Mutating a nanobody against a MerR-type helix-turn-helix protein

The target was the HTH merR-type domain-containing protein from Desulfomonile tiedjei.

Target sequence: MRYYGIDFAAHELGVHPSSLRRWEENGLISPERATMGKTTLRIYDQDTMRVLRRAKRLMDTGMSARDAFAQATKEGQQND

Starting nanobody, numbered sequentially along the chain: QVQLQESGGGLVQPGGSLRLSCSASGSIHSILLTGWYRQALGKQRELVANIASNGGTNYIDSVKGRFTISRDNAKNMVYLQMNSLKPEDTAVYFCNALINVGGGPDIFDRYWGQGTQVTVSS

All structures and binding outcomes described here were predicted by computation, not measured.

1. With Arg110Met in the nanobody's CDR3, predicted binding improved. Arginine had formed a salt bridge with target Glu32. Methionine gave this up but kept the backbone hydrogen bond to target Met1 and the packing on target Tyr3, whose ring may suit a nonpolar neighbor. Contacts also shifted in CDR1 and CDR2, so the gain may not have been purely local. This design became the template, the best so far and the basis for the next step.

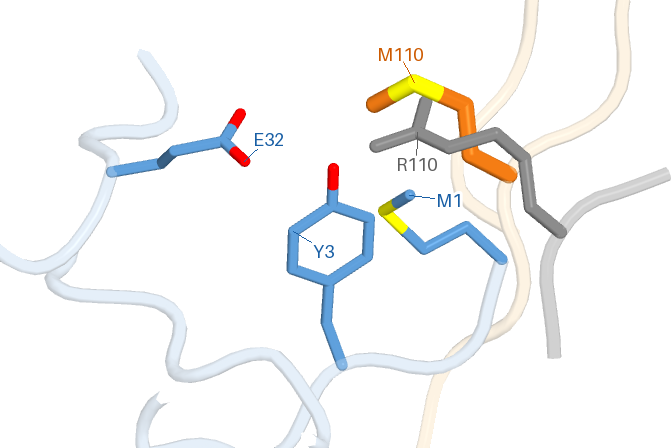
Arg110Met beside target Met1, Tyr3 and Glu32, with the old side chain in gray, the new one in orange and target residues in blue. Dashes in these pictures mark polar contacts in a single prediction; the text counts only contacts that most of the models share.

2. In this binder, Ile107Val was predicted to reduce binding. Valine reached the same target residues as isoleucine, namely Arg2, Tyr4 and Phe8, but with one carbon fewer it probably filled the space less well. The neighboring binder Asp106 also lost its hydrogen bond to the backbone of target Asp7. The template kept Ile107.

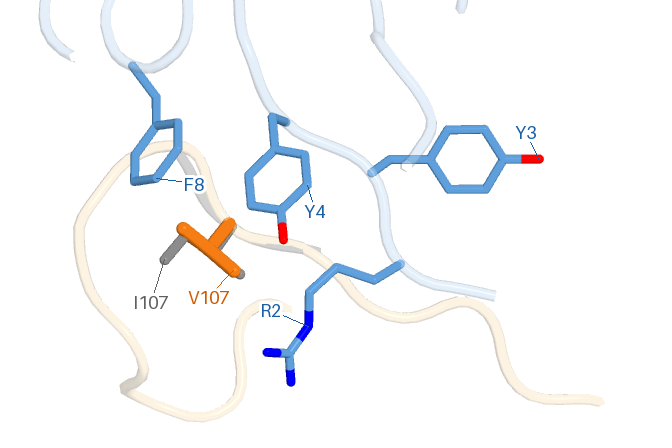
Ile107Val with target Arg2, Tyr3, Tyr4 and Phe8.

3. With Phe108Trp in place, the binder was expected to bind the target better. Phenylalanine had contributed a backbone hydrogen bond to target Tyr3. Tryptophan preserved it and also lay against target Gly5 and Ile43. The larger ring presumably buried enough surface to outweigh the loss of hydrogen bonds from binder Asp106 to the backbone of target Asp7 and Phe8. Trp108 joined the template.

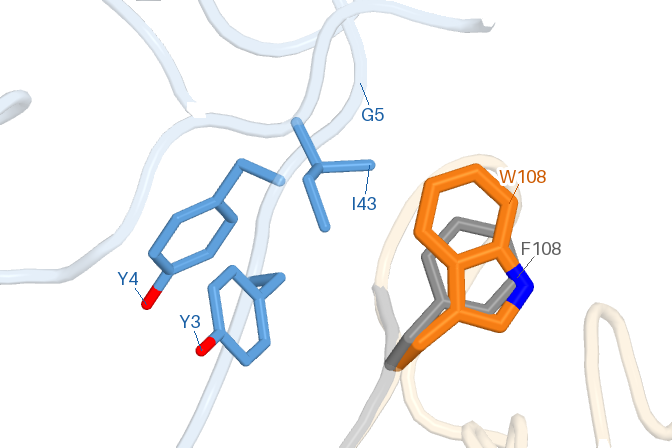
Phe108Trp with target Tyr3, Tyr4, Gly5 and Ile43.

4. With Leu98Lys, predicted binding weakened sharply. Leu98, in CDR3, had rested against target Tyr3, whereas the lysine variant could not be placed on the target with confidence. A charged group was probably a poor substitute in this nonpolar contact. The mutation was discarded.

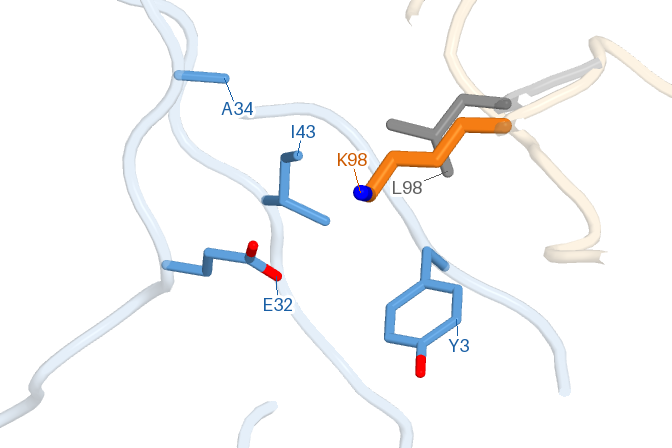
Leu98Lys with target Tyr3, Glu32, Ala34 and Ile43.

5. Together, Asn50Leu and Ile107Ala greatly reduced predicted binding, and no reliable complex emerged. Binder Asn50, in CDR2, had only grazed target Thr35, while Ile107 had fitted against target Arg2, Tyr4 and Phe8. Alanine would remove much of that packing, in keeping with step 2, but the effects of the two mutations could not be separated. The template was unchanged.

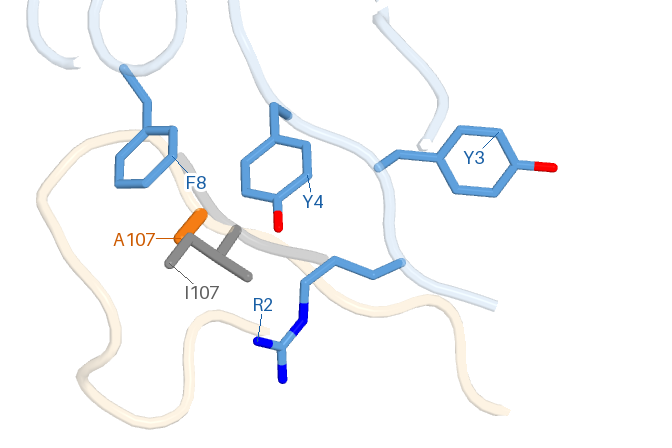
Ile107Ala with target Arg2, Tyr3, Tyr4 and Phe8.

6. With Asn54Asp and Met110Arg in place, the binder was predicted to bind much worse. In CDR2, Asp54 still touched target Met36 but lost asparagine's hydrogen bond to its backbone, perhaps because aspartate has no side-chain donor. Arg110 restored the salt bridge to target Glu32 and hydrogen bonded to target Tyr3, while binder Trp108 lost contact with target Gly5. Step 1 had already favored methionine over arginine, though each mutation's share of this larger loss remained unknown. Neither was kept.

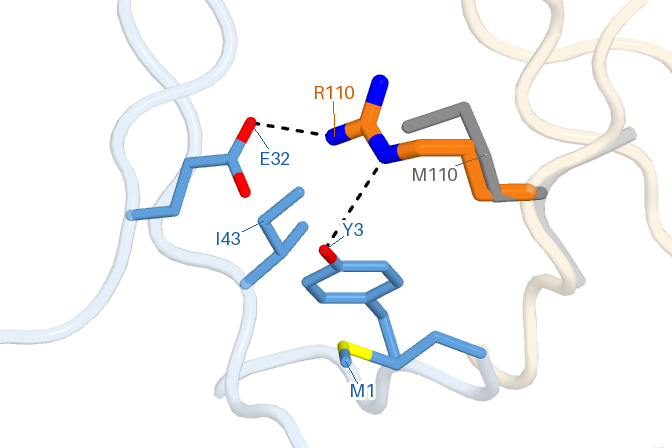
Met110Arg with target Met1, Tyr3, Glu32 and Ile43.

7. With Gly56Tyr in CDR2, computed binding weakened. Glycine had just brushed target Gly37. Tyrosine spread over target Thr35, Met36 and Gly37, but binder Asn58 lost its contact with Thr35. The ring may have crowded its neighbors, or the loop may have needed glycine's backbone freedom. The template retained Gly56.

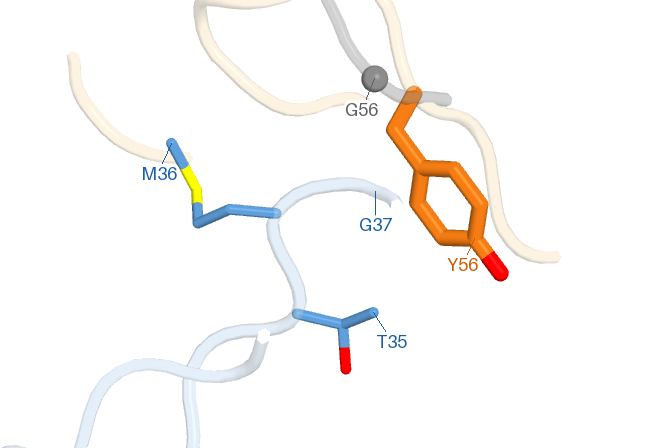
Gly56Tyr with target Thr35, Met36 and Gly37.

8. In this binder, Asn58Tyr combined with Ile107Asn caused a large fall in predicted binding and left the arrangement of the complex uncertain. Binder Asn58 had lain against target Thr35, and Ile107 against target Arg2, Tyr4 and Phe8. A polar amide would probably suit those aromatic rings poorly, although the bulk added at position 58 could also have been responsible. Both mutations were dropped.

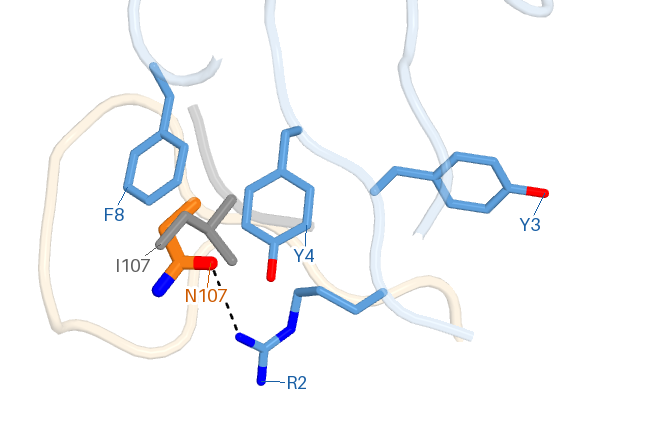
Ile107Asn with target Arg2, Tyr3, Tyr4 and Phe8.

9. With Asp106Gly in CDR3, the binder was expected to bind better. Aspartate had packed on target Gly5, but it also held a negative charge near target Asp7. Glycine removed that charge and kept the backbone hydrogen bond to Gly5, while binder Trp108 gained contact with target Tyr4. Relief of repulsion was a likely explanation, possibly helped by a more flexible loop. Gly106 entered the template.

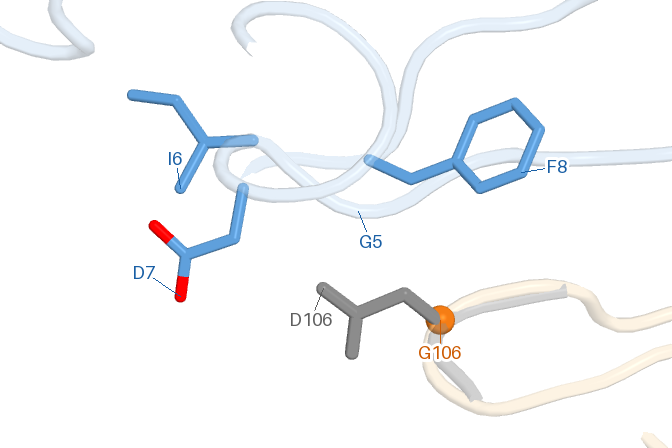
Asp106Gly with target Gly5, Ile6, Asp7 and Phe8.

10. With Leu33Asn and Asn58Asp, predicted binding improved. In CDR1, leucine's contact with target Ala34 gave way to hydrogen bonding between Asn33 and both the backbone and side chain of target Thr35. In CDR2, position 58 moved from Thr35 to target Gly37 and Lys38, where the new aspartate formed a salt bridge with the lysine. Binder Asn50 settled against Thr35 and Gly37, hydrogen bonding to the latter's backbone, while binder Asn54 released target Met36. The polar partners appeared well matched, but neither mutation could be credited alone. Both were carried into the template.

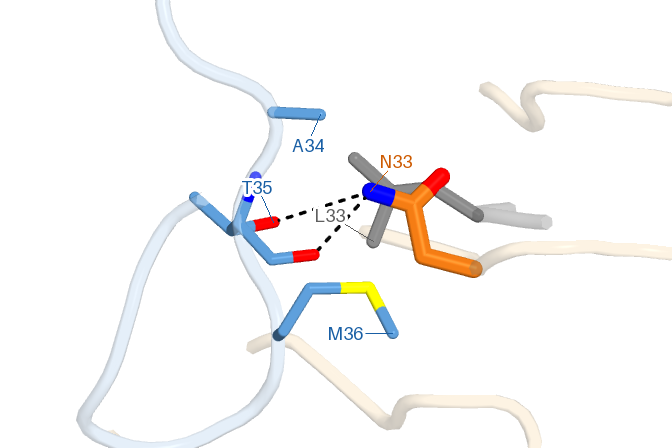
Leu33Asn with target Ala34, Thr35 and Met36.

11. In this binder, Leu32Trp in CDR1 greatly reduced predicted binding. Leucine had packed on target Met36, and tryptophan extended the contact to target Ala34 and Leu41. However, binder Asn33 lost its hydrogen bond to the side chain of target Thr35, and binder Asn50 no longer packed on target Gly37. The large ring seemed to gain surface at the expense of the polar contacts nearby. Leu32 was retained.

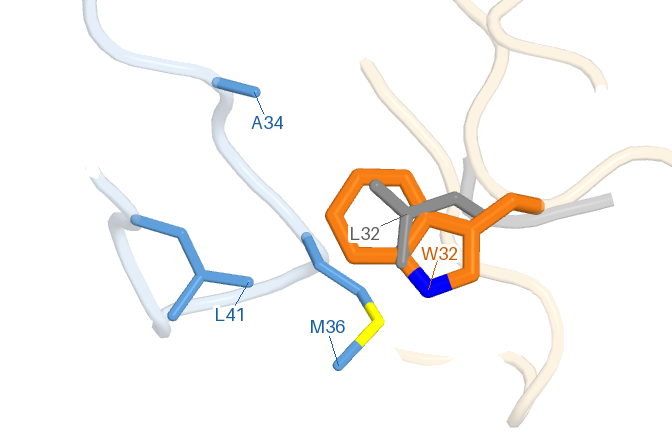
Leu32Trp with target Ala34, Met36 and Leu41.

12. With Leu32Ser in place, the binder was predicted to bind far worse. Serine lost the packing on target Met36 and scarcely reached target Leu41. Binder Asn33 and Asn50 gave up their hydrogen bonds to the backbone of target Thr35 and Gly37, respectively, and bonded to target Thr39 instead. Taken with step 11, this suggested that a medium-sized nonpolar residue at position 32 kept its neighbors aligned. The template stayed as it was.

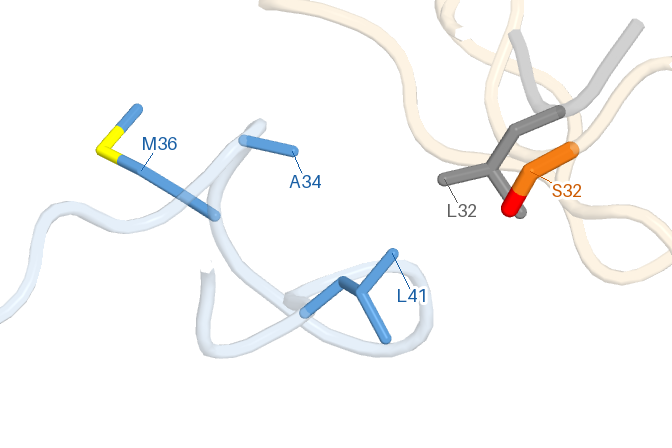
Leu32Ser with target Ala34, Met36 and Leu41.

13. With Val101Ile and Asp109Val, both in CDR3, computed binding weakened markedly, and the nanobody docked in a different orientation. Position 101 exchanged a glancing contact with target Arg2 for one with target Phe8. Asp109 had formed a salt bridge with Arg2, whereas Val109 made only packing contacts, with target Arg2, Tyr4 and Phe8. Losing the charge pair may have allowed the shift, although a role for Ile101 could not be excluded. Neither mutation was adopted.

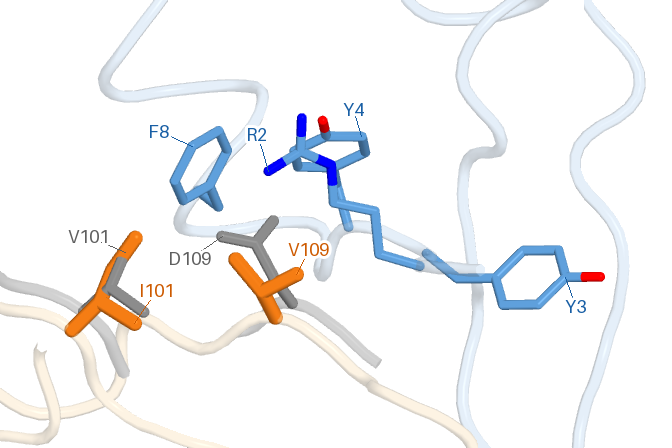
Asp109Val and Val101Ile with target Arg2, Tyr3, Tyr4 and Phe8, the old binder laid onto the new pose.

14. In this binder, Asp109Lys alone was predicted to reduce binding severely. Lysine still lay against target Arg2, but the salt bridge was replaced by two positive charges close together. This exchange of attraction for repulsion probably explained the loss and supported the need for an acidic residue here. The template kept Asp109.

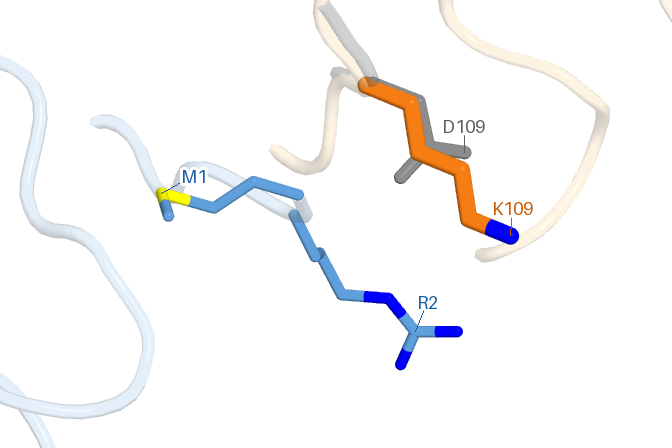
Asp109Lys with target Met1 and Arg2.

15. With Leu98Ile and Asp109Asn in place, the binder was expected to bind much worse, and no dependable binding mode was found. Both substitutions were conservative in size. Isoleucine, however, branches closer to the backbone and might not meet target Tyr3 as leucine had, while neutral asparagine cannot form a salt bridge with target Arg2. Either or both could have mattered, and the pair was discarded.

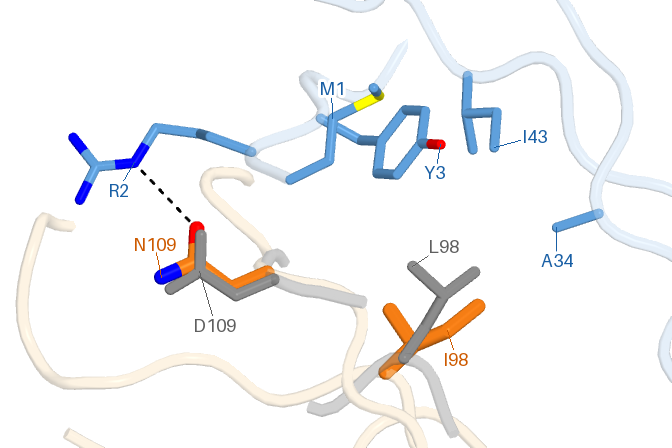
Asp109Asn and Leu98Ile with target Met1, Arg2, Tyr3, Ala34 and Ile43.

16. With Leu98Pro, predicted binding fell steeply, and the binder's position on the target became uncertain. Proline lacks both leucine's reach toward target Tyr3 and a backbone hydrogen bond donor, so it may have distorted the base of CDR3. With steps 4 and 15, this suggested that the position depended on leucine's shape as well as its nonpolar character. Leu98 remained in the template.

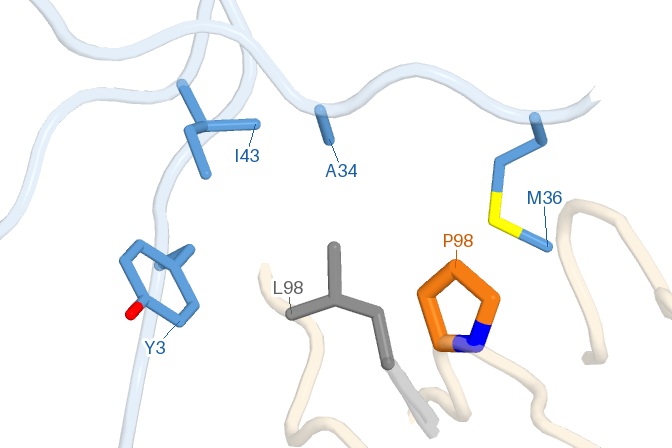
Leu98Pro with target Tyr3, Ala34, Met36 and Ile43.

17. In this binder, which now carried Asn33, Asp58 and Gly106, Gly56Tyr greatly reduced predicted binding. Where glycine had only skimmed target Gly37, tyrosine pressed on Gly37 and Lys38. Binder Asn50 lost its packing and hydrogen bond with Gly37, and binder Asn33 lost its bond to the side chain of target Thr35. The penalty exceeded that in step 7, perhaps because there was now a polar network to disrupt. Gly56 was again retained.

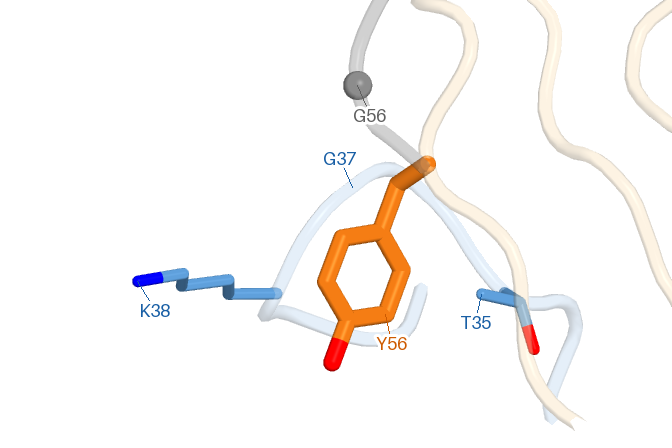
Gly56Tyr with target Thr35, Gly37 and Lys38.

18. With Asn33Tyr in place, the binder was predicted to bind far worse and yielded no trustworthy complex. Asparagine's compact amide had hydrogen bonded to the backbone and side chain of target Thr35. Tyrosine carries its polar group much farther out, on a rigid ring, and probably could neither reproduce those bonds nor fit the space. The template kept Asn33.

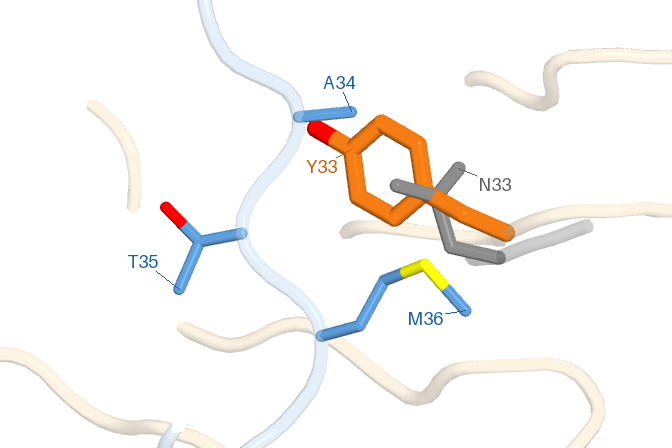
Asn33Tyr with target Ala34, Thr35 and Met36.

19. With Ala52Leu and Ile107Val, computed binding weakened greatly, and the complex could not be modelled with confidence. Binder Ala52, in CDR2, had sat against target Met36, and Ile107 against target Arg2, Tyr4 and Phe8. Valine alone had caused a smaller loss in step 2, so crowding by leucine may have added to it, although the template had changed since then. Neither mutation was kept.

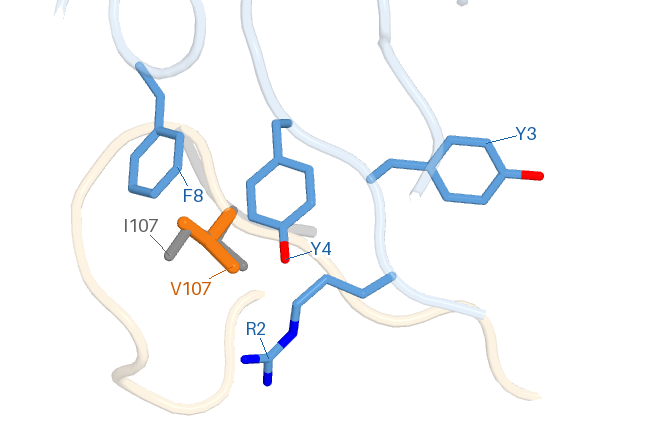
Ile107Val with target Arg2, Tyr3, Tyr4 and Phe8.

The best design overall was the template from step 10, carrying Leu33Asn, Asn58Asp, Asp106Gly, Phe108Trp and Arg110Met. It was predicted to bind far better than the starting nanobody, with a confidently modelled interface.

Final sequence: QVQLQESGGGLVQPGGSLRLSCSASGSIHSILNTGWYRQALGKQRELVANIASNGGTDYIDSVKGRFTISRDNAKNMVYLQMNSLKPEDTAVYFCNALINVGGGPGIWDMYWGQGTQVTVSS

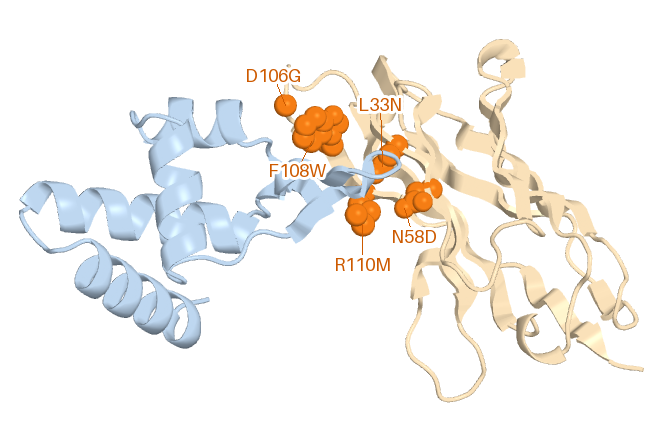
The whole final complex, with the target in pale blue, the binder in pale orange and the side chains that differ from the start as orange spheres.

The predictions favored a binder that held two parts of this target. At the target's N-terminal strand, CDR3 paired backbone to backbone, with binder positions 106, 108 and 110 bonding to target Gly5, Tyr3 and Met1. The preferred side chains there were mostly nonpolar: Leu98 and Met110 against target Tyr3, Ile107 against target Arg2, Tyr4 and Phe8, and a large Trp108 over target Gly5, Leu41 and Ile43. Position 109 favored an acid facing target Arg2, whereas position 106, near target Asp7, did better with glycine than with aspartate.

At target residues 35 to 38, the predictions favored compact side chains from CDR1 and CDR2. Binder Leu32 and Ala52 packed on target Met36, Asn33 and Asn50 hydrogen bonded to target Thr35 and Gly37, and Asp58 paired with target Lys38, although binder Lys64 remained near that same positive charge. The changes to avoid, as modelled, were large aromatic rings at binder positions 32, 33 and 56, a small polar residue at 32, a shorter side chain at 107, lysine or proline at 98, and like charges facing target Arg2 or Asp7. Added contacts tended not to help predicted binding when they displaced the hydrogen bonds around target Thr35 and Gly37.